Interviewer: The target is a DUF4180 domain-containing protein from Thermotogae: MRIIDSETGKICVFDEIEAPFADAQSLLDGISDYVYEGCTNFVFNKEHFPEEFYNLKTGLAGEILQKMTNYRLRIAIVGDFSGIQSRSLNAFILESNRGSQNFFVSTEEEAIQKLSGQSIQR

The starting design is an 87-residue minibinder: GKKTLKLRVILIDNGKYTLLDEVEIEVELSDTNDEVVAKVLAAAKKVLKEKGVSPNIVYAGFSNEDGRPKYIFYNKDEDSFIKVVVQ

Predicted structure:
Amino acid sequence: MRIIDSETGKICVFDEIEAPFADAQSLLDGISDYVYEGCTNFVFNKEHFPEEFYNLKTGLAGEILQKMTNYRLRIAIVGDFSGIQSRSLNAFILESNRGSQNFFVSTEEEAIQKLSGQSIQR
Amino acid sequence: GKKTLKLRVILIDNGKYTLLDEVEIEVELSDTNDEVVAKVLAAAKKVLKEKGVSPNIVYAGFSNEDGRPKYIFYNKDEDSFIKVVVQ
């Protein structure tokens, strides 16, 4: 786990965790020490969340992301999202990436850029 | 105190965006984020019922885009989204 300073606050980058976050409470328990250390932005890998998170009808994504919002925390999830066949999940990712709260990106560098408030220039 | 939220309720289905309705709701300045989400959810369900769309939605996420709060709900019966944008 690494801490990166940015203009929008500290970013905590998680490399490995013991088990995927099964609910909002397990996520909060897993990050609480780092929130105390001043992290307001978190980078996770796609596999840090269970398949239920990516199945939107379960409500798990809403539960977890709402808790992050409630504590004024943001996340970016790094993984390969290019092969998603679910139209609803693909649309959710596109809408999330257009906002400023939660991001789904392909690289850690992109995650840090999004959370730092910088967008990729074209 | 209280404030009025002006909401645009948008159906996102198969890449198509459809404005279903514009409605107003009242929230308390003291409402938590969860309480506001619950009120927005209730308003969205009412619009869906009025428009003949299944109201079986679950909360999927929140974002802020260009200074406008945006709530996203997944429709379990239609495999579609309801986007609610606060004006």
């Amino acid at each position: 786990m690494r801490i990166i300073d940015s203009e929008t606050g500290k970013i905590c980058v998680f490399d490995e965790i013991e088990a995927p976050f099964a609910d909002a409470q397990s996520l909060l328990d897993g990050i609480s020490d780092y929130v105390y250390e001043g992290c307001t932005n978190f980078v996770f890998n796609k596999e840090h969340f269970p398949e239920e998170f990516y199945n939107l009808k379960t409500g798990l994504a809403g539960e977890i992301l709402q808790k992050m919002t409630n504590y004024r925390l943001r996340i970016a999830i790094v993984g390969d999202f290019s092969g998603i066949q679910s139209r609803s999940l693909n649309a959710f990712i596109l809408e999330s990436n257009r906002g400023s709260q939660n991001f789904f990106v392909s690289t850690e560098e992109e995650a840090i850029q999004k959370l730092s408030g910088q967008s990729i220039q074209r | 105190g209280k404030k009025t939220l002006k909401l645009r309720v948008i159906l996102i289905d198969n890449g198509k965006y459809t404005l279903l309705d514009e409605v107003e709701i009242e929230v308390e300045l003291s409402d938590t984020n969860d309480e506001v989400v619950a009120k927005v959810l209730a308003a969205a369900k009412k619009v869906l019922k009025e428009k003949g769309v299944s109201p079986n939605i679950v909360y999927a996420g929140f974002s802020n885009e260009d200074g406008r709060p945006k709530y996203i709900f997944y429709n379990k019966d239609e495999d579609s989204f309801i986007k609610v944008v606060v004006q």

Where do they meet?

Designer: The binder's strands lie against target helices carrying L56 to N70 and R87 to R98, and against the loop around target S100. The site mixes hydrophobic side chains, such as L56 and F92, with charged ones, such as K57, R87 and E95. All structures and effects on binding here are computed, not measured.

Interviewer: I only have budget for mutants that improve binding. Does V58→N in the binder qualify?

Designer: It doesn't; predicted binding is flat, so valine stays. On the third strand, it only grazes target L56 and K57, and asparagine is just as loosely engaged with target L56 and G59. There may be little contact to lose.

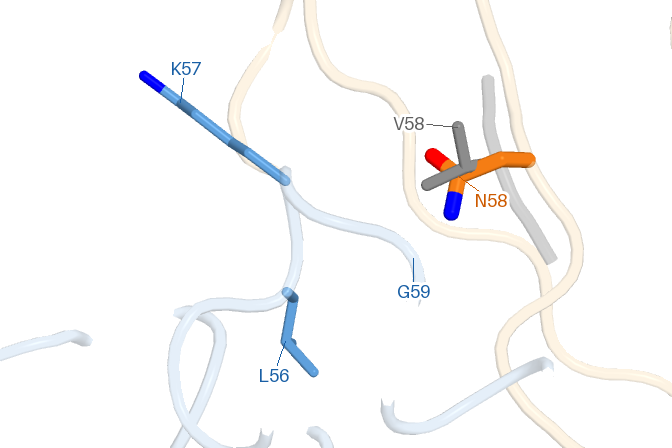
V58→N, with the old side chain in gray, the new one in orange, and target L56, K57 and G59 in blue. The close-ups each come from a single predicted structure, whose polar contacts are dashed; the text follows the consensus of the predictions, so the two can differ.

Interviewer: Explain whether V58→I gains or loses affinity compared with the best design so far.

Designer: It gains a great deal of predicted affinity and is carried forward. Isoleucine adds a carbon and brushes target G59 as well as L56 and K57. A larger hydrophobic group may fit better, but these contacts are light and others disappear, including binder I72 against target F92, so the size of the gain is unexplained.

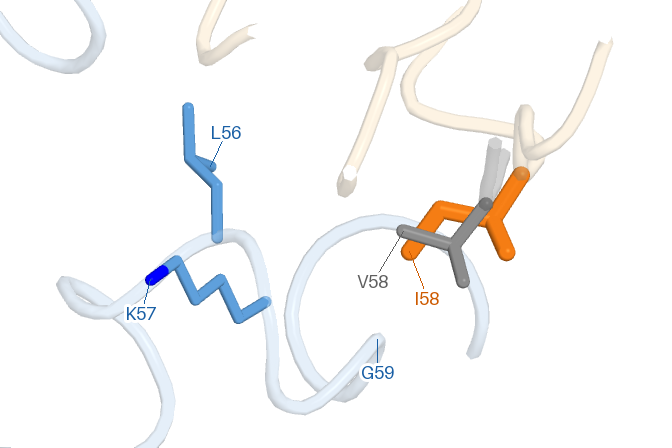
V58→I beside target L56, K57 and G59.

Interviewer: Tell me whether Y74→R gains or loses affinity.

Designer: It loses heavily in the prediction, so tyrosine stays. On the fourth strand, its ring rests against target L56 and K57. Arginine keeps those neighbours and adds a hydrogen bond to target S88, but brings a positive charge close to K57. Repulsion and the missing ring probably outweigh the new bond.

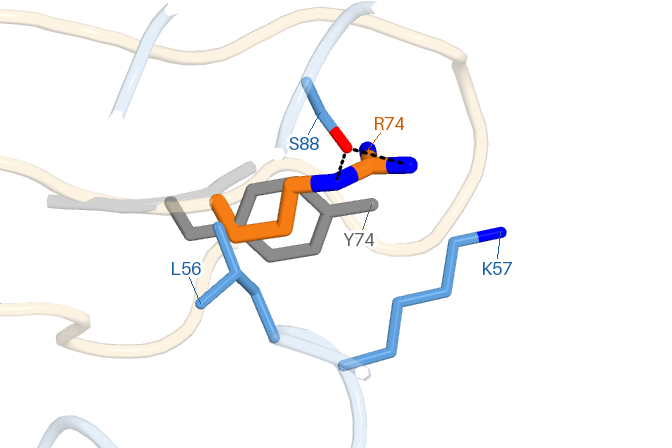
Y74→R beside target L56, K57 and S88.

Interviewer: Does Y59→H earn a place in my budget?

Designer: It doesn't; predicted binding goes down. This third-strand tyrosine lies against target G62 and Q66, whereas the smaller histidine keeps only Q66. Binder D34 also loses its hydrogen bond to that glutamine, so the hold on this helix may be looser.

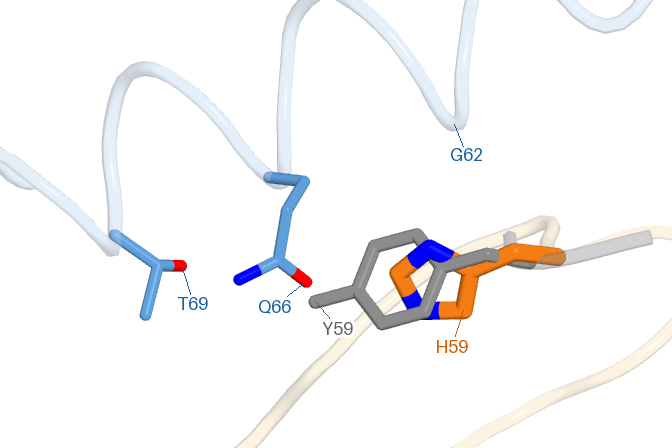
Y59→H beside target G62, Q66 and T69.

Interviewer: How does K83→H compare with the best design so far?

Designer: It loses predicted affinity. Lysine on the fifth strand forms a salt bridge with target E95. Histidine, shorter and mostly neutral, still touches E95 but forms no bridge, and binder I12 and Y17 lose their contacts with it too. That suggests a long, positive side chain suits this spot.

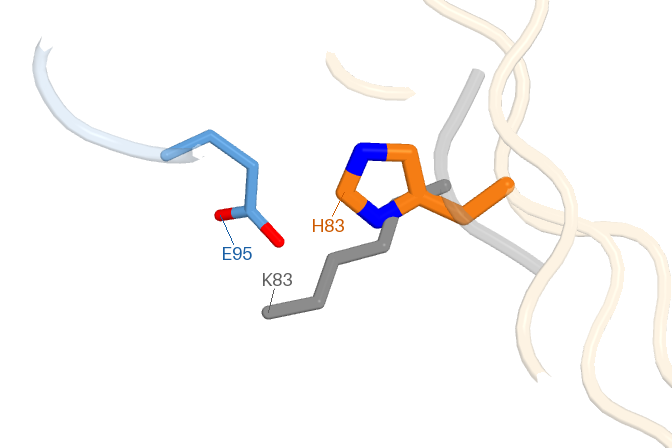
K83→H beside target E95.

Interviewer: Does F62→Q gain or lose affinity?

Designer: It gains predicted affinity and joins I58 in the best design so far. Both side chains sit against target T69 from the third strand. Elsewhere, binder N33 regains a hydrogen bond to target N70, while binder S63 and I72 settle against target Q101 and E95, respectively. Flexible, polar glutamine may suit the threonine's surroundings better than a rigid ring does.

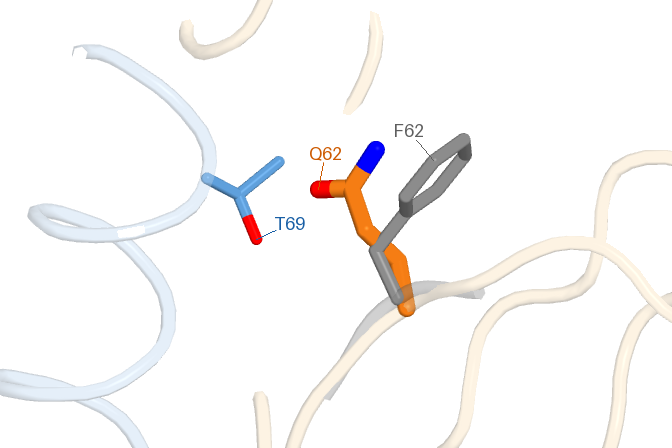
F62→Q beside target T69.

Interviewer: Is Q62→S worth paying for?

Designer: It isn't; modelled binding falls, and glutamine stays. Serine scarcely reaches target T69, and the bond from binder N33 to target N70 goes. Binder S63 gains hydrogen bonds to the backbone of target S100 and Q101, but these apparently cannot make up for the shorter reach.

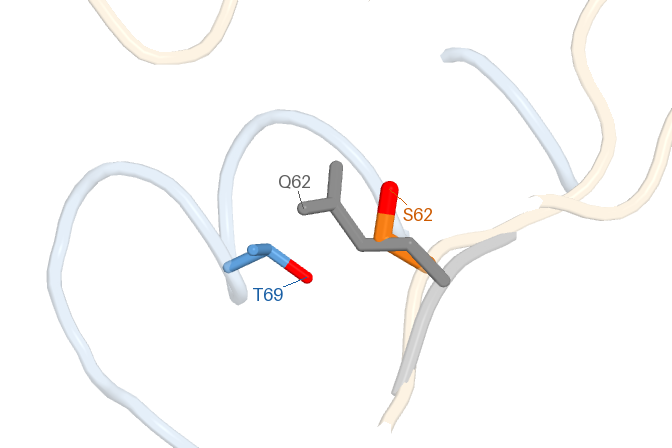
Q62→S beside target T69.

Interviewer: Explain which way affinity moves with S63→L.

Designer: It is predicted to drop sharply. This third-strand serine nestles against G99 and Q101 in the target's loop. Leucine lies against target E95 and S96 instead, and binder K70 loses both its salt bridge with E95 and its hydrogen bond to that residue's backbone. The extra bulk probably crowds the lysine out.

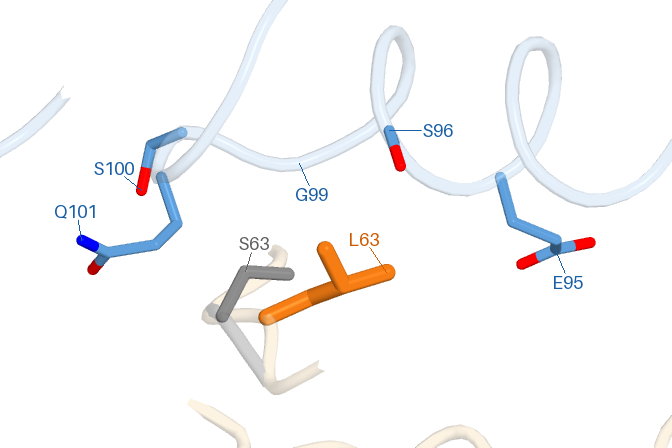
S63→L beside target E95, S96, G99, S100 and Q101.

Interviewer: Tell me whether Y59→F gains or loses.

Designer: It loses predicted affinity. Phenylalanine lacks only the hydroxyl and still lies against target G62 and Q66. The contacts don't explain the loss.

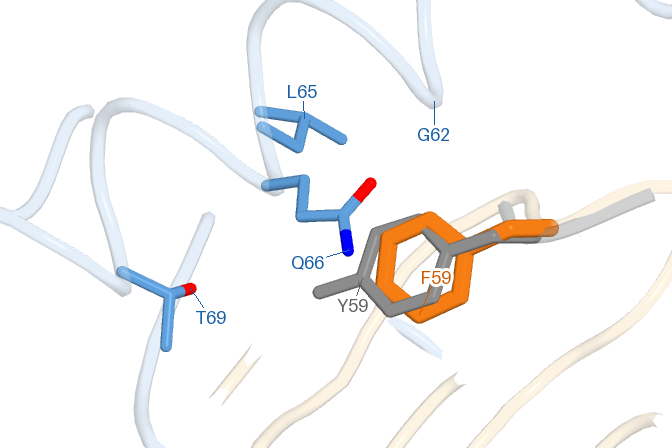
Y59→F beside target G62, L65, Q66 and T69.

Interviewer: Does I12→P qualify for the budget?

Designer: It doesn't; predicted binding goes far down. Isoleucine on the first strand leans on target E95, while proline makes no lasting contact with the target. Binder S63 also slips off target Q101. Proline lacks a backbone amide hydrogen and fits poorly in strands, so it may distort the binder's sheet as well.

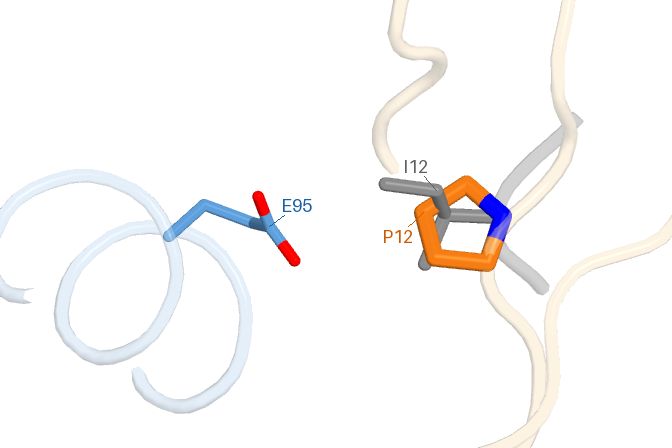
I12→P beside target E95.

Interviewer: With Q62 now in the binder, does K83→H gain or lose against the best design so far?

Designer: It again loses predicted affinity. The salt bridge with target E95 disappears, as do the contacts that binder I12 and Y17 make there. The same pattern in both backgrounds suggests that lysine helps organize this cluster.

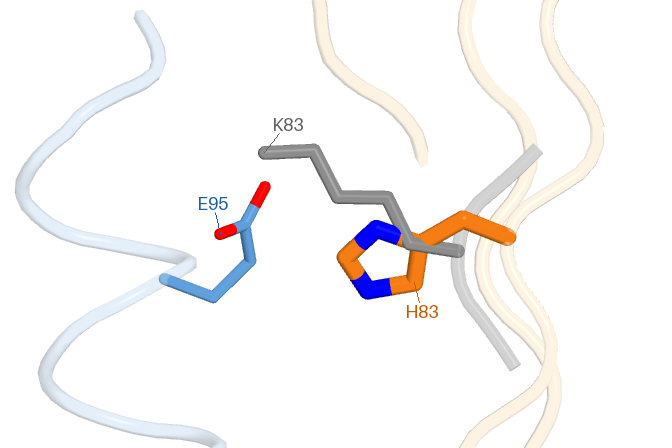
K83→H beside target E95.

Interviewer: Is N14→D a gain or a loss?

Designer: Neither; computed affinity is about unchanged, so asparagine stays. From a binder loop, it hydrogen-bonds to target R87, and aspartate turns that into a salt bridge. Charged groups pay more to shed water, which may cancel the added attraction.

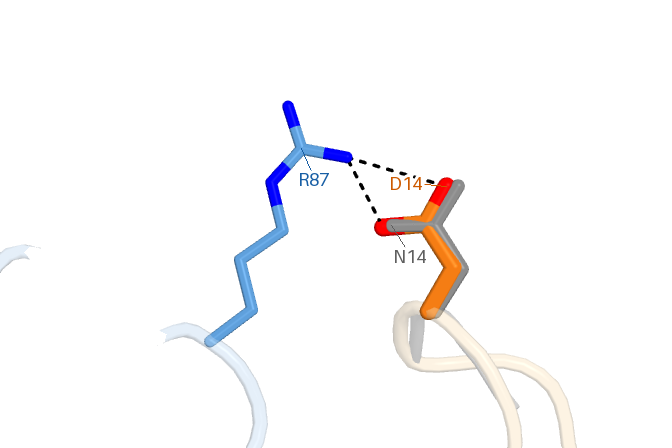
N14→D beside target R87.

Interviewer: Should my budget cover K83→T?

Designer: No; binding is expected to go down. Threonine is short and uncharged, and hardly meets target E95. New contacts appear elsewhere, including binder I72 against target F92, but as with histidine, the missing salt bridge seems to matter more.

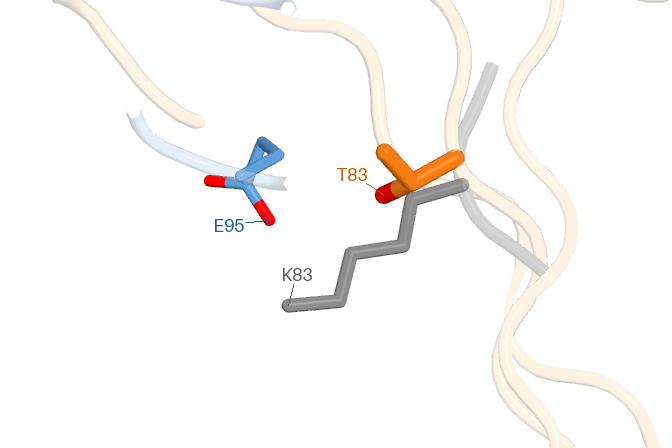
K83→T beside target E95.

Interviewer: Explain whether K76→E gains or loses against the best design so far.

Designer: It loses predicted affinity. This loop lysine rests against target K57. An opposite charge looks attractive on paper, yet glutamate makes only glancing contact and no salt bridge, and binder K83 sits less closely on target E95. The lysine's long hydrocarbon stem may be what counts here.

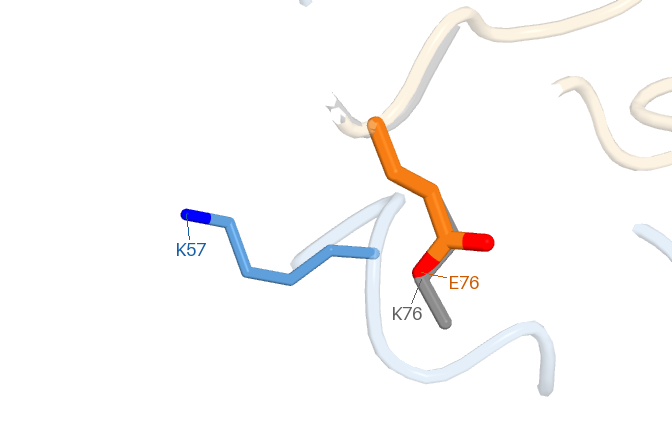
K76→E beside target K57.

Interviewer: Tell me whether F81→L gains or loses affinity.

Designer: It gains in the prediction and is carried forward with I58 and Q62. Phenylalanine on the fifth strand spans target L56, S88, A91 and F92. Leucine keeps only A91 and F92, but binder I72 now meets target F92, and binder Y74 meets target S88. A smaller hydrophobic side chain may let its neighbours close in.

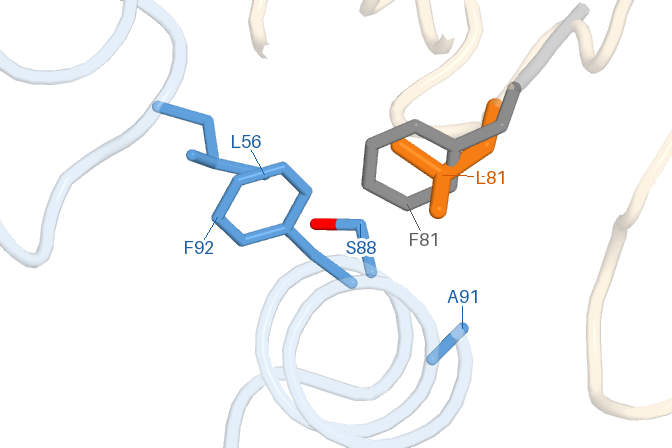
F81→L beside target L56, S88, A91 and F92.

Interviewer: Does N64→T qualify as an improvement?

Designer: It doesn't; modelled binding is flat, and asparagine stays. This third-strand position hydrogen-bonds to target S100 through its backbone. Threonine does the same, which probably explains the tolerance.

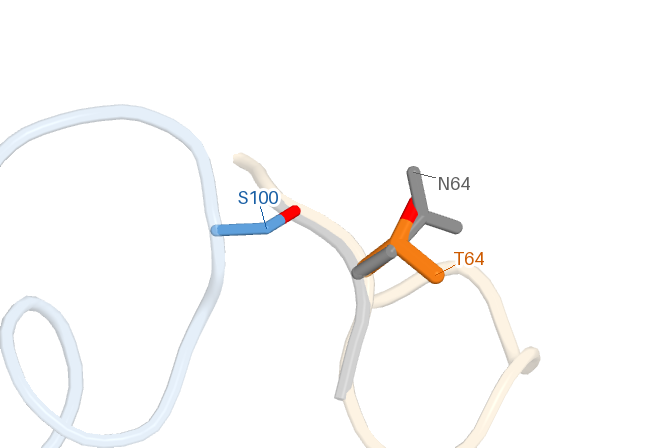
N64→T beside target S100.

Interviewer: Does Y59→L gain or lose compared with the best design so far?

Designer: Neither; predicted affinity is conserved, so tyrosine stays. Leucine still contacts target G62 and Q66. The backbones of binder A60 and Q62 gain hydrogen bonds to target G62 and N102, respectively, while binder S63 and E65 lose contact with target Q101 and R98. These shifts may balance out. In this background, at least, neither ring nor hydroxyl appears essential.

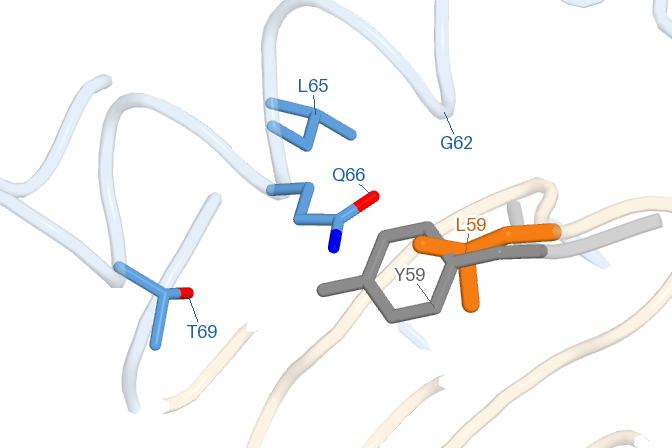
Y59→L beside target G62, L65, Q66 and T69.

Interviewer: Which design is best overall?

Designer: The one combining V58→I, F62→Q and F81→L. It is predicted to bind far better than the start, with a confidently modelled interface. Its sequence is: GKKTLKLRVILIDNGKYTLLDEVEIEVELSDTNDEVVAKVLAAAKKVLKEKGVSPNIIYAGQSNEDGRPKYIFYNKDEDSLIKVVVQ

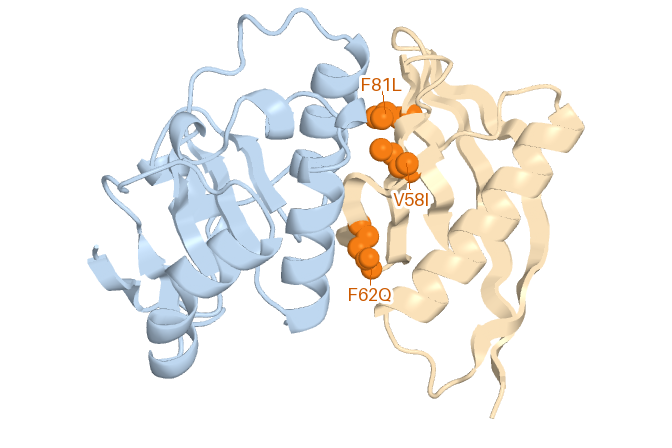
The final complex, with the target in pale blue, the binder in pale orange, and the side chains that differ from the start as orange spheres.

Interviewer: What does this target want from a binder?

Designer: The predictions favor surrounding target E95, with binder lysines at 70 and 83 for salt bridges, isoleucine at 12 for packing and tyrosine at 17 for a hydrogen bond. Around target L56, K57 and F92, they favor fitted hydrophobic side chains on the binder: isoleucine at 58, tyrosine at 74 and leucine at 81, supported by A60 and I72.

Against target T69, glutamine at binder position 62 does better than phenylalanine or serine. Beside the target's loop, a small serine suits binder position 63, while 64 works through its backbone. At binder position 59, facing target G62 and Q66, tyrosine and leucine fare alike, whereas histidine and phenylalanine fall short of tyrosine.

In the binder, the predictions argue against proline at 12, leucine's bulk at 63, arginine at 74, glutamate at 76 and giving up the salt bridge at 83.